# Fitting a nanobody to a greasy, charge-edged face of an NAD(P)-dependent oxidoreductase

The target is an NAD(P)-dependent oxidoreductase from a Candidatus Bathyarchaeota archaeon, and the binder is a nanobody. The site poses a mixed problem. Its middle is greasy, with M12, A15 and F16 on a helix, V60, V62, L90 and I92 on strands, and I97 nearby. Its rim is polar or charged, with K11, N19, K23 and H25, plus exposed backbone. A binder must bury oily side chains in the middle and still satisfy the polar rim.

Every structure here, and every effect on binding, is a computer's prediction and not a laboratory measurement.

Residues are counted straight along each chain, not by an antibody numbering scheme.

Target sequence: MTKLGILGLGKMGSAFALNLLLKGHEVHVYNRSKERLRELVAKGAIAHPSPYELGKSVDVVVTSLTDQDVVEIIVMGKDGALHGMKRGALWIEMSTIDPDASHQASKQRSQGSIGLMPQS

Starting nanobody: QVQLVESGGGLVQAGGSLRLSCAASRSVSNIVLMGWYRQAPGKQRELVADIFINGTAVYADSVKGRFTIARDNAKNTAYLQMNSLKPEDTAVYYCNAWVFDRGPKDLWGQGTQVTVSS

The predicted pose of the binder on its target:
Amino acid sequence: MTKLGILGLGKMGSAFALNLLLKGHEVHVYNRSKERLRELVAKGAIAHPSPYELGKSVDVVVTSLTDQDVVEIIVMGKDGALHGMKRGALWIEMSTIDPDASHQASKQRSQGSIGLMPQS
Amino acid sequence: QVQLVESGGGLVQAGGSLRLSCAASRSVSNIVLMGWYRQAPGKQRELVADIFINGTAVYADSVKGRFTIARDNAKNTAYLQMNSLKPEDTAVYYCNAWVFDRGPKDLWGQGTQVTVSS
């Protein structure tokens, strides 16, 4: 069973996580704000204490954040998901699809989102 | 309104192949996830395969290695190639598309019957 991780529980990220849960997917979540985590955990999501720990636990990481600087921190920062991701795990960046964030990330959308293979 | 049009279901002998297609109307943008779910009589609907806009695919364990999902974003169409079919694959197959455009929309097709005879 493919394990899906959602980093960022804004409007799009929360709606996506909920939809995946209702369809029977195994959904792992992280958000800086604990409030949104509680709602999704109540519906069956598995919360993690850091992006790194989420990255270790999933096969696909989905980022849904409105700020590119936050995406960089959450994915590539000290406790970023990239450092935890397993070999062959994939990263899907969804901020290019969110109308509120698509302006800043339009160049990335033309290339598609690409997962990084961890060195371990 | 957005419509999902499914095709390709039918009757096939065990070991055979079928190809399902699902097209969304061209007025739809930002289809984040397309895929198929199936429901056999007396069972809950279950994932078969999903495919993200970037081509990343997710499969149920029961179909890995036998089924392949692909999408053509220009046509808003997903395809499910089903090889080495087994009687336990018999179900109604429902196309699904998840769209986020100012808000979430979760779209489902009418379903197409796949029957695998032994």

In the starting model, CDR1 and CDR2 cover the greasy middle, while W98 and F100 of CDR3 lie along the helix. The binder's D106 forms a salt bridge with the target's K23.

## F100Y

The first variant changed F100, in CDR3, to tyrosine. The calculation favored it, and it became the working design. F100 had rested against the target's K11, M12, A15 and P99, whereas Y100 was modelled mainly against M12. The contacts therefore do not explain the gain. The added hydroxyl may suit the polar edge of this patch, but that is only an inference.

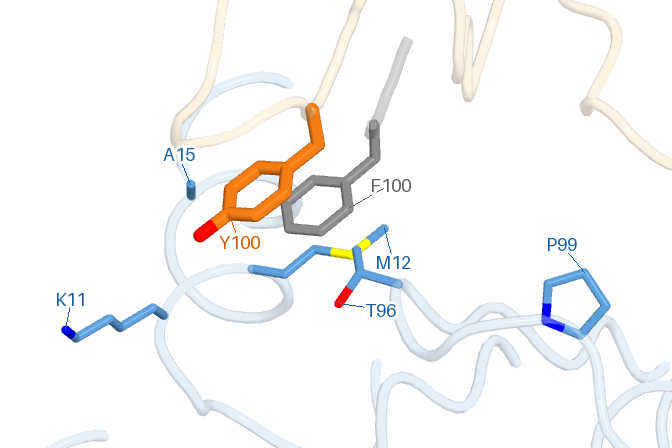
Close-up of F100Y, with the old side chain in gray, the new one in orange and target residues K11, M12, A15, T96 and P99 in blue. Only one of the repeated predictions is pictured each time, with dashes for its possible hydrogen bonds; the text counts only contacts that most of the models share.

## V58I

V58 sits in CDR2, where it touched the target's T2. Mutation to isoleucine was also favored by the calculation, so V58I joined F100Y in the working design. I58 kept the contact with T2 and added one with L4. The likely reason is size: a slightly larger greasy side chain reaches a greasy neighbor that valine did not.

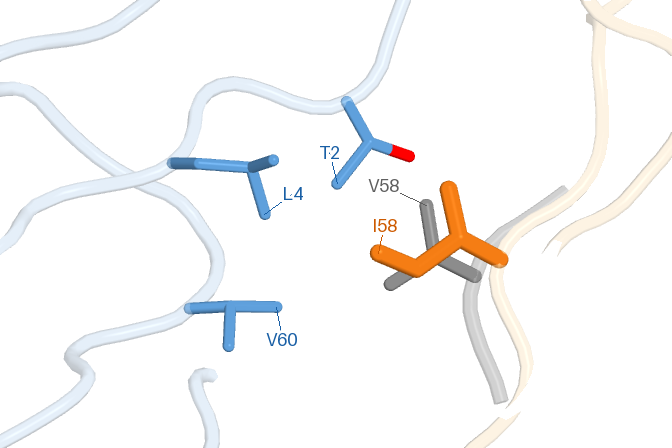
Close-up of V58I beside target residues T2, L4 and V60.

## Y100I

This variant replaced the new Y100 with isoleucine, and the calculation strongly disfavored it. The working design kept its tyrosine. Y100 had lain against the target's K11, M12 and P99; I100 held M12 and gained I97, but lost K11 and P99. Elsewhere, N30 gained a hydrogen bond to the backbone of I97, while P104 lost its contact with A15. Isoleucine is greasy but not aromatic, and probably too small to cover both M12 and K11.

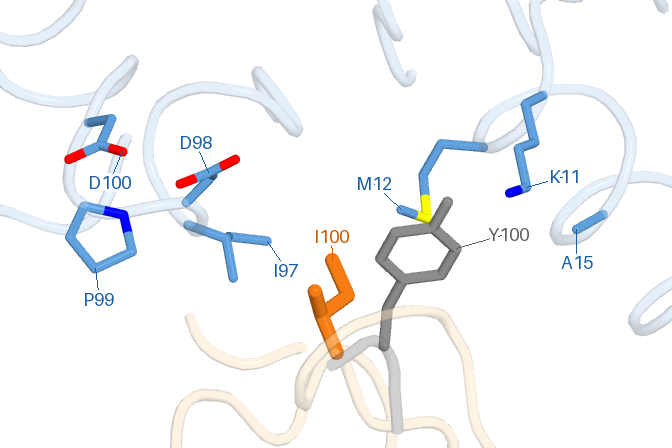
Close-up of Y100I with target residues K11, M12, A15, I97, D98, P99 and D100.

## N54Q

N54, in CDR2, made only marginal contact with the target's I92 and L116 in the working design. Lengthening it to glutamine was heavily disfavored by the calculation, and the mutation was not carried forward. The model gave no reliable placement for the variant, so there are no new contacts to interpret and the cause stays open.

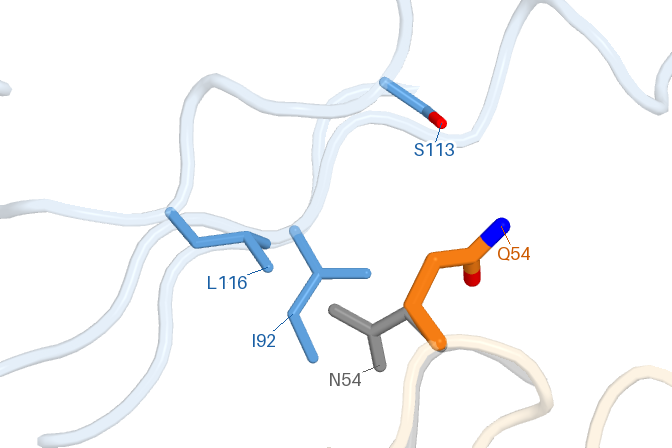
Close-up of N54Q, laid onto the earlier design's pose, near target residues I92, S113 and L116.

## V32L + N54Q

Here the same glutamine was paired with a change in CDR1, V32L. The pair was strongly disfavored by the calculation, leaving the working design unchanged. V32 had sat against the target's F16, M94 and I97, while N54 was still at the margin of I92 and L116. Again the model found no dependable arrangement. Since N54Q alone had met the same fate, this result says little about V32L.

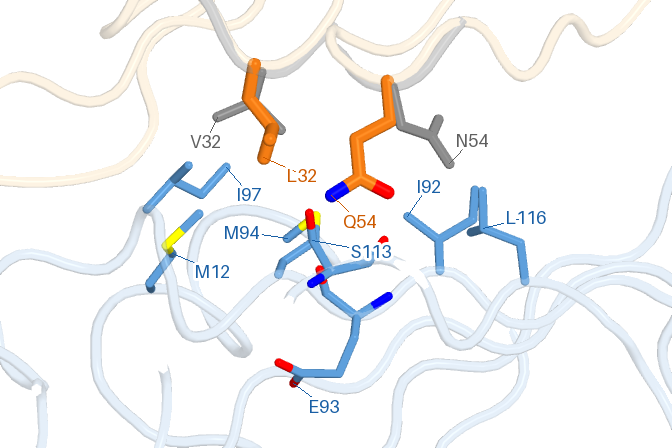
Close-up of V32L + N54Q, laid onto the earlier design's pose, with target residues M12, I92, E93, M94, I97, S113 and L116.

## Y59H

Y59 lies at the end of CDR2, on the fringe of the interface. Changing it to histidine was neither favored nor disfavored by the calculation, and the working design stayed as it was. Both Y59 and H59 came only just within reach of the target's T2. With so little contact to lose, a neutral result is unsurprising.

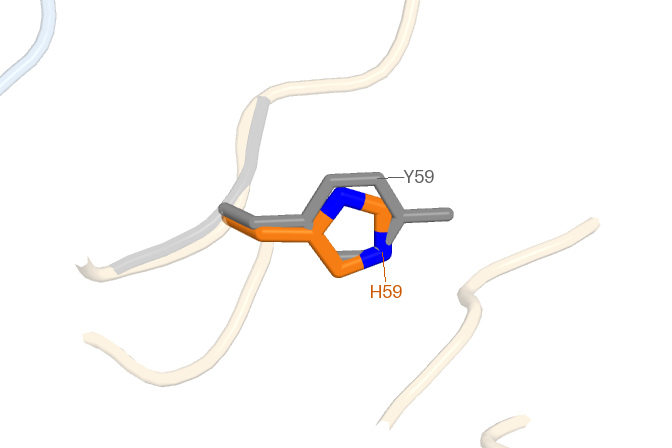
Close-up of Y59H, with no target residue close enough to be drawn.

## N54Q + T56L

This variant made two CDR2 mutations together, N54Q and T56L. The calculation favored the pair, and both entered the working design beside F100Y and V58I. Q54 now lay against the target's I92, G112, S113 and I114. L56 touched V60, L90 and I92, where T56 had met only I92. N30 also gained a hydrogen bond to the backbone of I97.

Leucine's larger, greasier side chain plausibly suits that oily pocket. Even so, the credit cannot be divided: N54Q alone had been disfavored, and T56L was not tested alone.

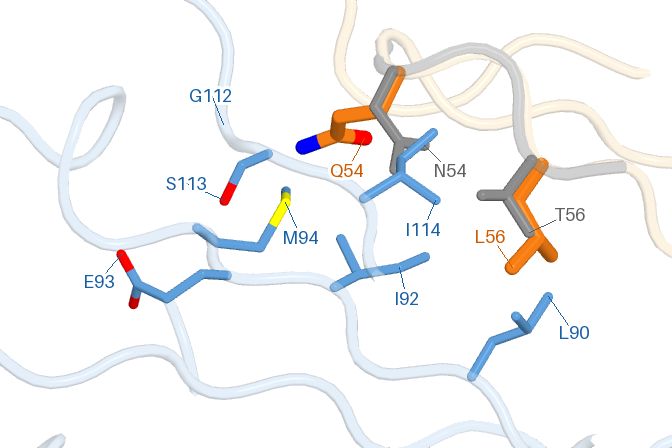
Close-up of N54Q + T56L with target residues L90, I92, E93, M94, G112, S113 and I114.

## Y100E

Position 100 came up again, this time with glutamate. The calculation strongly disfavored the mutation, so Y100 stayed. In the working design Y100 touched the target's K11, M12 and P99, and its side chain made a hydrogen bond to the backbone of M12. E100 kept only the contact with M12. N30's bond to I97 and V32's contact with M12 were lost too. A negative charge might seem suited to K11, but no such pairing appeared, and glutamate lacks the aromatic surface.

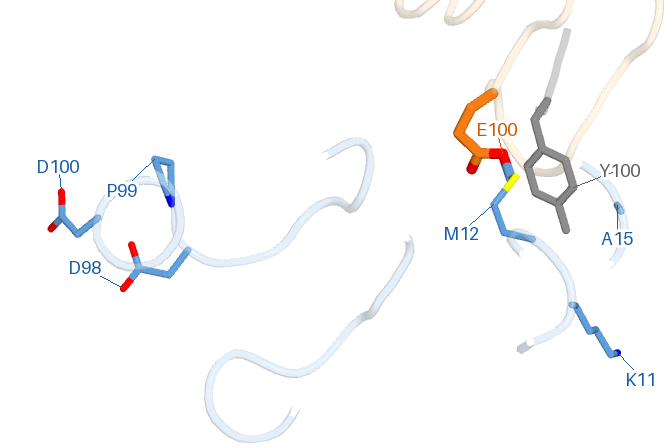
Close-up of Y100E with target residues K11, M12, A15, D98, P99 and D100.

## P104N

P104, in CDR3, rested against the target's A15. Its mutation to asparagine was disfavored by the calculation, and by a wide margin; the working design kept proline. N104 had no lasting contact with the target. N30 lost its hydrogen bond to I97, and V32 lost M12 and F16. New contacts from L47 to M1, I58 to H25 and W98 to M94 did not make up for this. A polar amide is probably a poor match for the greasy surface at A15.

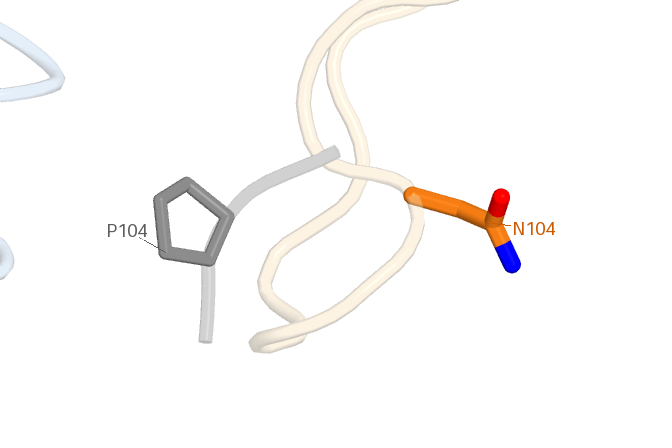
Close-up of P104N, with the old binder laid onto the new pose and no target residue close enough to be drawn.

## Q54Y

With Q54 now in the working design, this variant put tyrosine there. It was disfavored by the calculation, plainly though not drastically, and Q54 remained. Y54 kept the target's I92 and gained a hydrogen bond to T96, but gave up G112, S113 and I114. D50 and I58 each gained contact with H25, while Y37 lost its hydrogen bond to H25 and D106 lost its bond to N19. The bulkier ring probably fits less well along the 112–114 stretch.

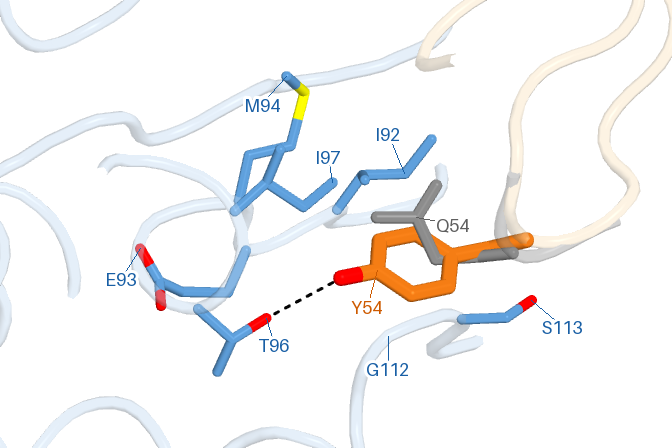
Close-up of Q54Y with target residues I92, E93, M94, T96, I97, G112 and S113.

## Y100W

Tryptophan at position 100 was rated about level with tyrosine, neither favored nor disfavored by the calculation, and was not carried forward. W100 stayed against the target's K11 and M12 but lost P99 and the hydrogen bond to the backbone of M12. F52 gained contact with M94, and V32 lost M12. The large aromatic surface over K11 and M12 may offset the missing hydrogen bond.

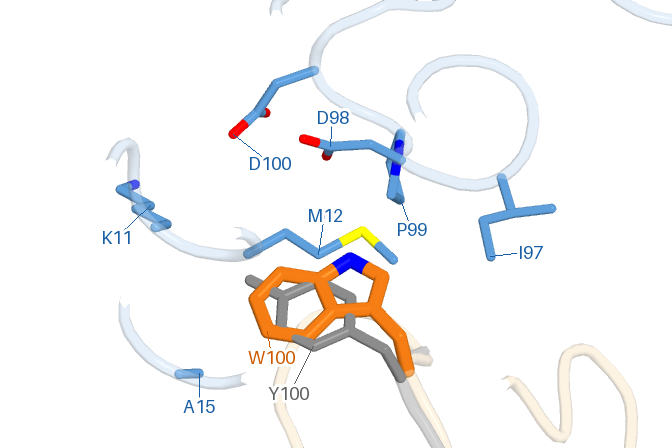
Close-up of Y100W with target residues K11, M12, A15, I97, D98, P99 and D100.

## Q54M

Methionine is about as long as glutamine but lacks its polar amide. At position 54 it was disfavored by the calculation, again to a moderate degree, so Q54 stayed. M54 touched the target's I92 and L116 but lost G112, S113 and I114. D50 and I58 gained H25, whereas V32 lost M12 and Y100 lost K11 and P99. Polarity probably matters here, since a greasy side chain of similar length did not hold the same stretch.

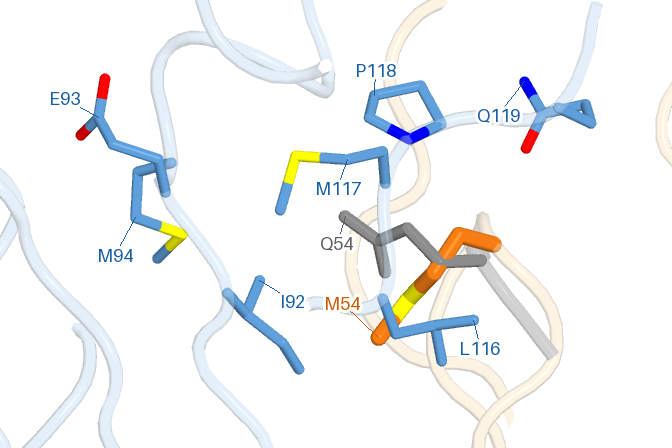
Close-up of Q54M with target residues I92, E93, M94, L116, M117, P118 and Q119.

## L33P

L33, in CDR1, sat against the target's F16. Replacing it with proline was strongly disfavored by the calculation, and the working design kept leucine. P33 still touched F16, so the direct contact does not account for the result. Other contacts disappeared: V32 with M12, F52 with V62, and Y100 with P99. Proline's smaller side chain may fill the space beside F16 less fully.

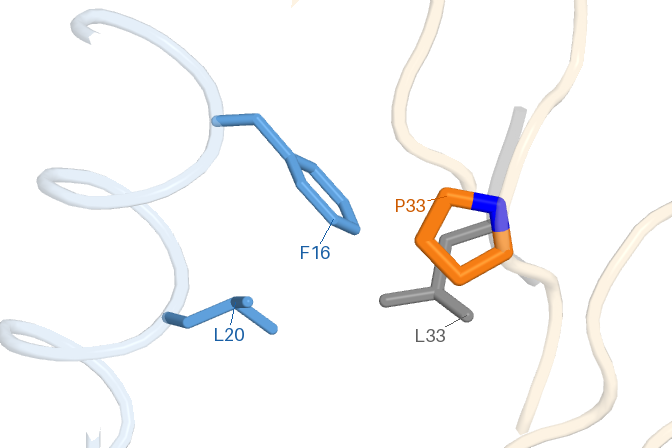
Close-up of L33P with target residues F16 and L20.

## L56N

L56 filled the pocket formed by the target's V60, L90 and I92. Asparagine in its place was strongly disfavored by the calculation, and L56 was retained. The model could not place this variant reliably, so no new contacts can be read. A polar amide facing three greasy side chains is a likely cause.

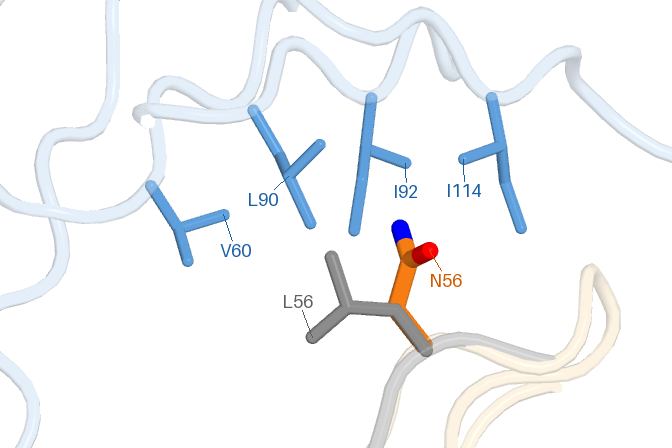
Close-up of L56N, laid onto the earlier design's pose, with target residues V60, L90, I92 and I114.

## V32L + L33N

This variant changed two neighbors in CDR1, V32L and L33N. The calculation disfavored the pair by a large margin, and neither mutation was kept. L32 held the same target residues as V32: M12, F16, M94 and I97. N33, by contrast, was left at the edge of F16, N19 and L20, where L33 had rested against F16. Y37 also lost its hydrogen bond to H25, and L56 lost L90.

The polar N33 beside greasy F16 is the likelier weakness, but the pair was not separated.

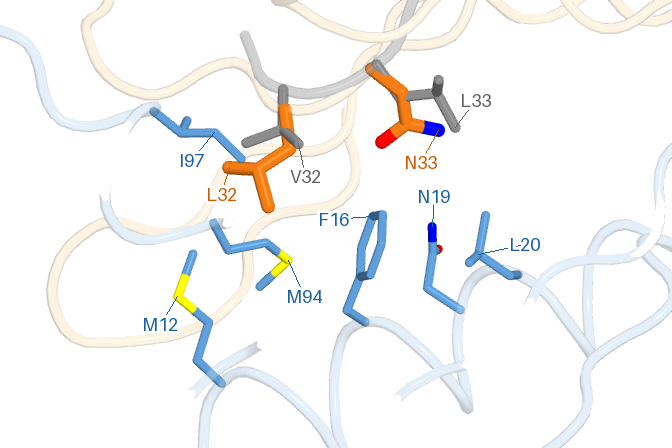
Close-up of V32L + L33N with target residues M12, F16, N19, L20, M94 and I97.

## Y100H

Histidine is aromatic but smaller than tyrosine. At position 100 it was strongly disfavored by the calculation, and Y100 stayed in place. H100 kept the target's M12 but lost K11, P99 and the hydrogen bond to the backbone of M12. N30 lost its bond to I97 as well. The smaller ring probably cannot span both M12 and K11.

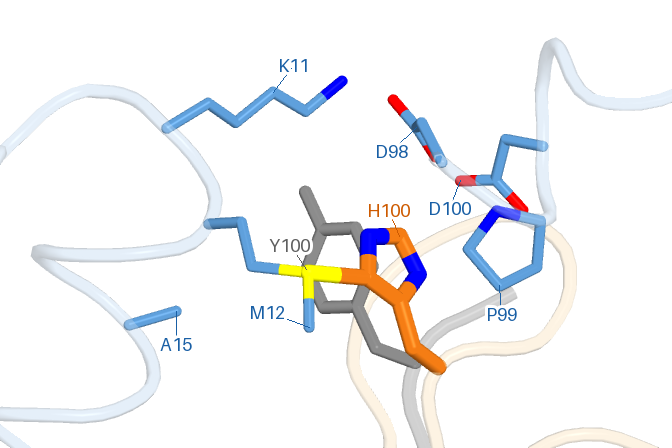
Close-up of Y100H with target residues K11, M12, A15, D98, P99 and D100.

## L56Y

The last variant put tyrosine in the pocket held by L56. It was strongly disfavored by the calculation, so leucine stayed. As with L56N, no trustworthy placement emerged. Tyrosine is larger than leucine and carries a polar hydroxyl, and either could be a poor fit against the target's V60, L90 and I92.

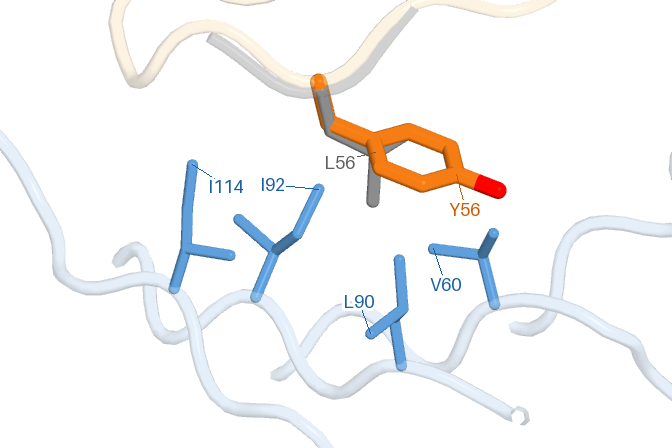
Close-up of L56Y, laid onto the earlier design's pose, with target residues V60, L90, I92 and I114.

## The resulting design

The best design overall carries F100Y, V58I, N54Q and T56L. It is strongly favored by the calculation over the starting nanobody, and its interface is modelled with confidence. Whether it binds in reality is unknown.

Final nanobody: QVQLVESGGGLVQAGGSLRLSCAASRSVSNIVLMGWYRQAPGKQRELVADIFIQGLAIYADSVKGRFTIARDNAKNTAYLQMNSLKPEDTAVYYCNAWVYDRGPKDLWGQGTQVTVSS

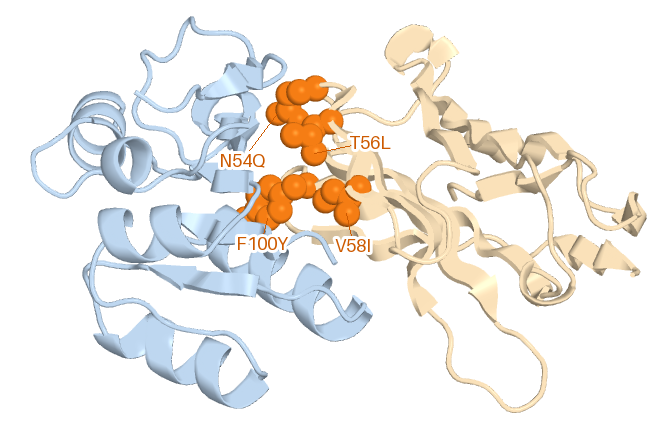
The whole final complex, with the target in pale blue, the binder in pale orange and the side chains that differ from the start as orange spheres.

## What this target wants from a binder

At binder position 100, the predictions favor a large aromatic side chain that covers the target's M12 and K11. Tyrosine was preferred to phenylalanine and tryptophan was about equal to tyrosine, while isoleucine, glutamate and histidine all lost K11 and fared much worse.

In CDR2, they favor leucine at 56, against V60, L90 and I92, together with glutamine at 54, along I92 and G112 to I114. These two arrived as a pair, so their separate shares remain uncertain. With both in place, tyrosine or methionine at 54 was disfavored, and asparagine or tyrosine at 56 more strongly so. At 58, isoleucine was preferred to valine for its reach to L4.

The predictions also favor keeping leucine at 33, beside F16, and proline at 104, beside A15. Valine at 32 touches M12, F16, M94 and I97, but leucine there was tried only alongside other mutations, so its own effect is unknown. Position 59 looks tolerant of change, at least to histidine.

Around the rim, D106 pairs with K23, N96 bonds to K23, and D50 and Y37 bond to H25. None of these four was varied, so keeping them is a reasonable default and not a tested rule. What the predictions advise against most clearly is a polar side chain facing the greasy middle, or a small or charged one in place of the aromatic ring at 100.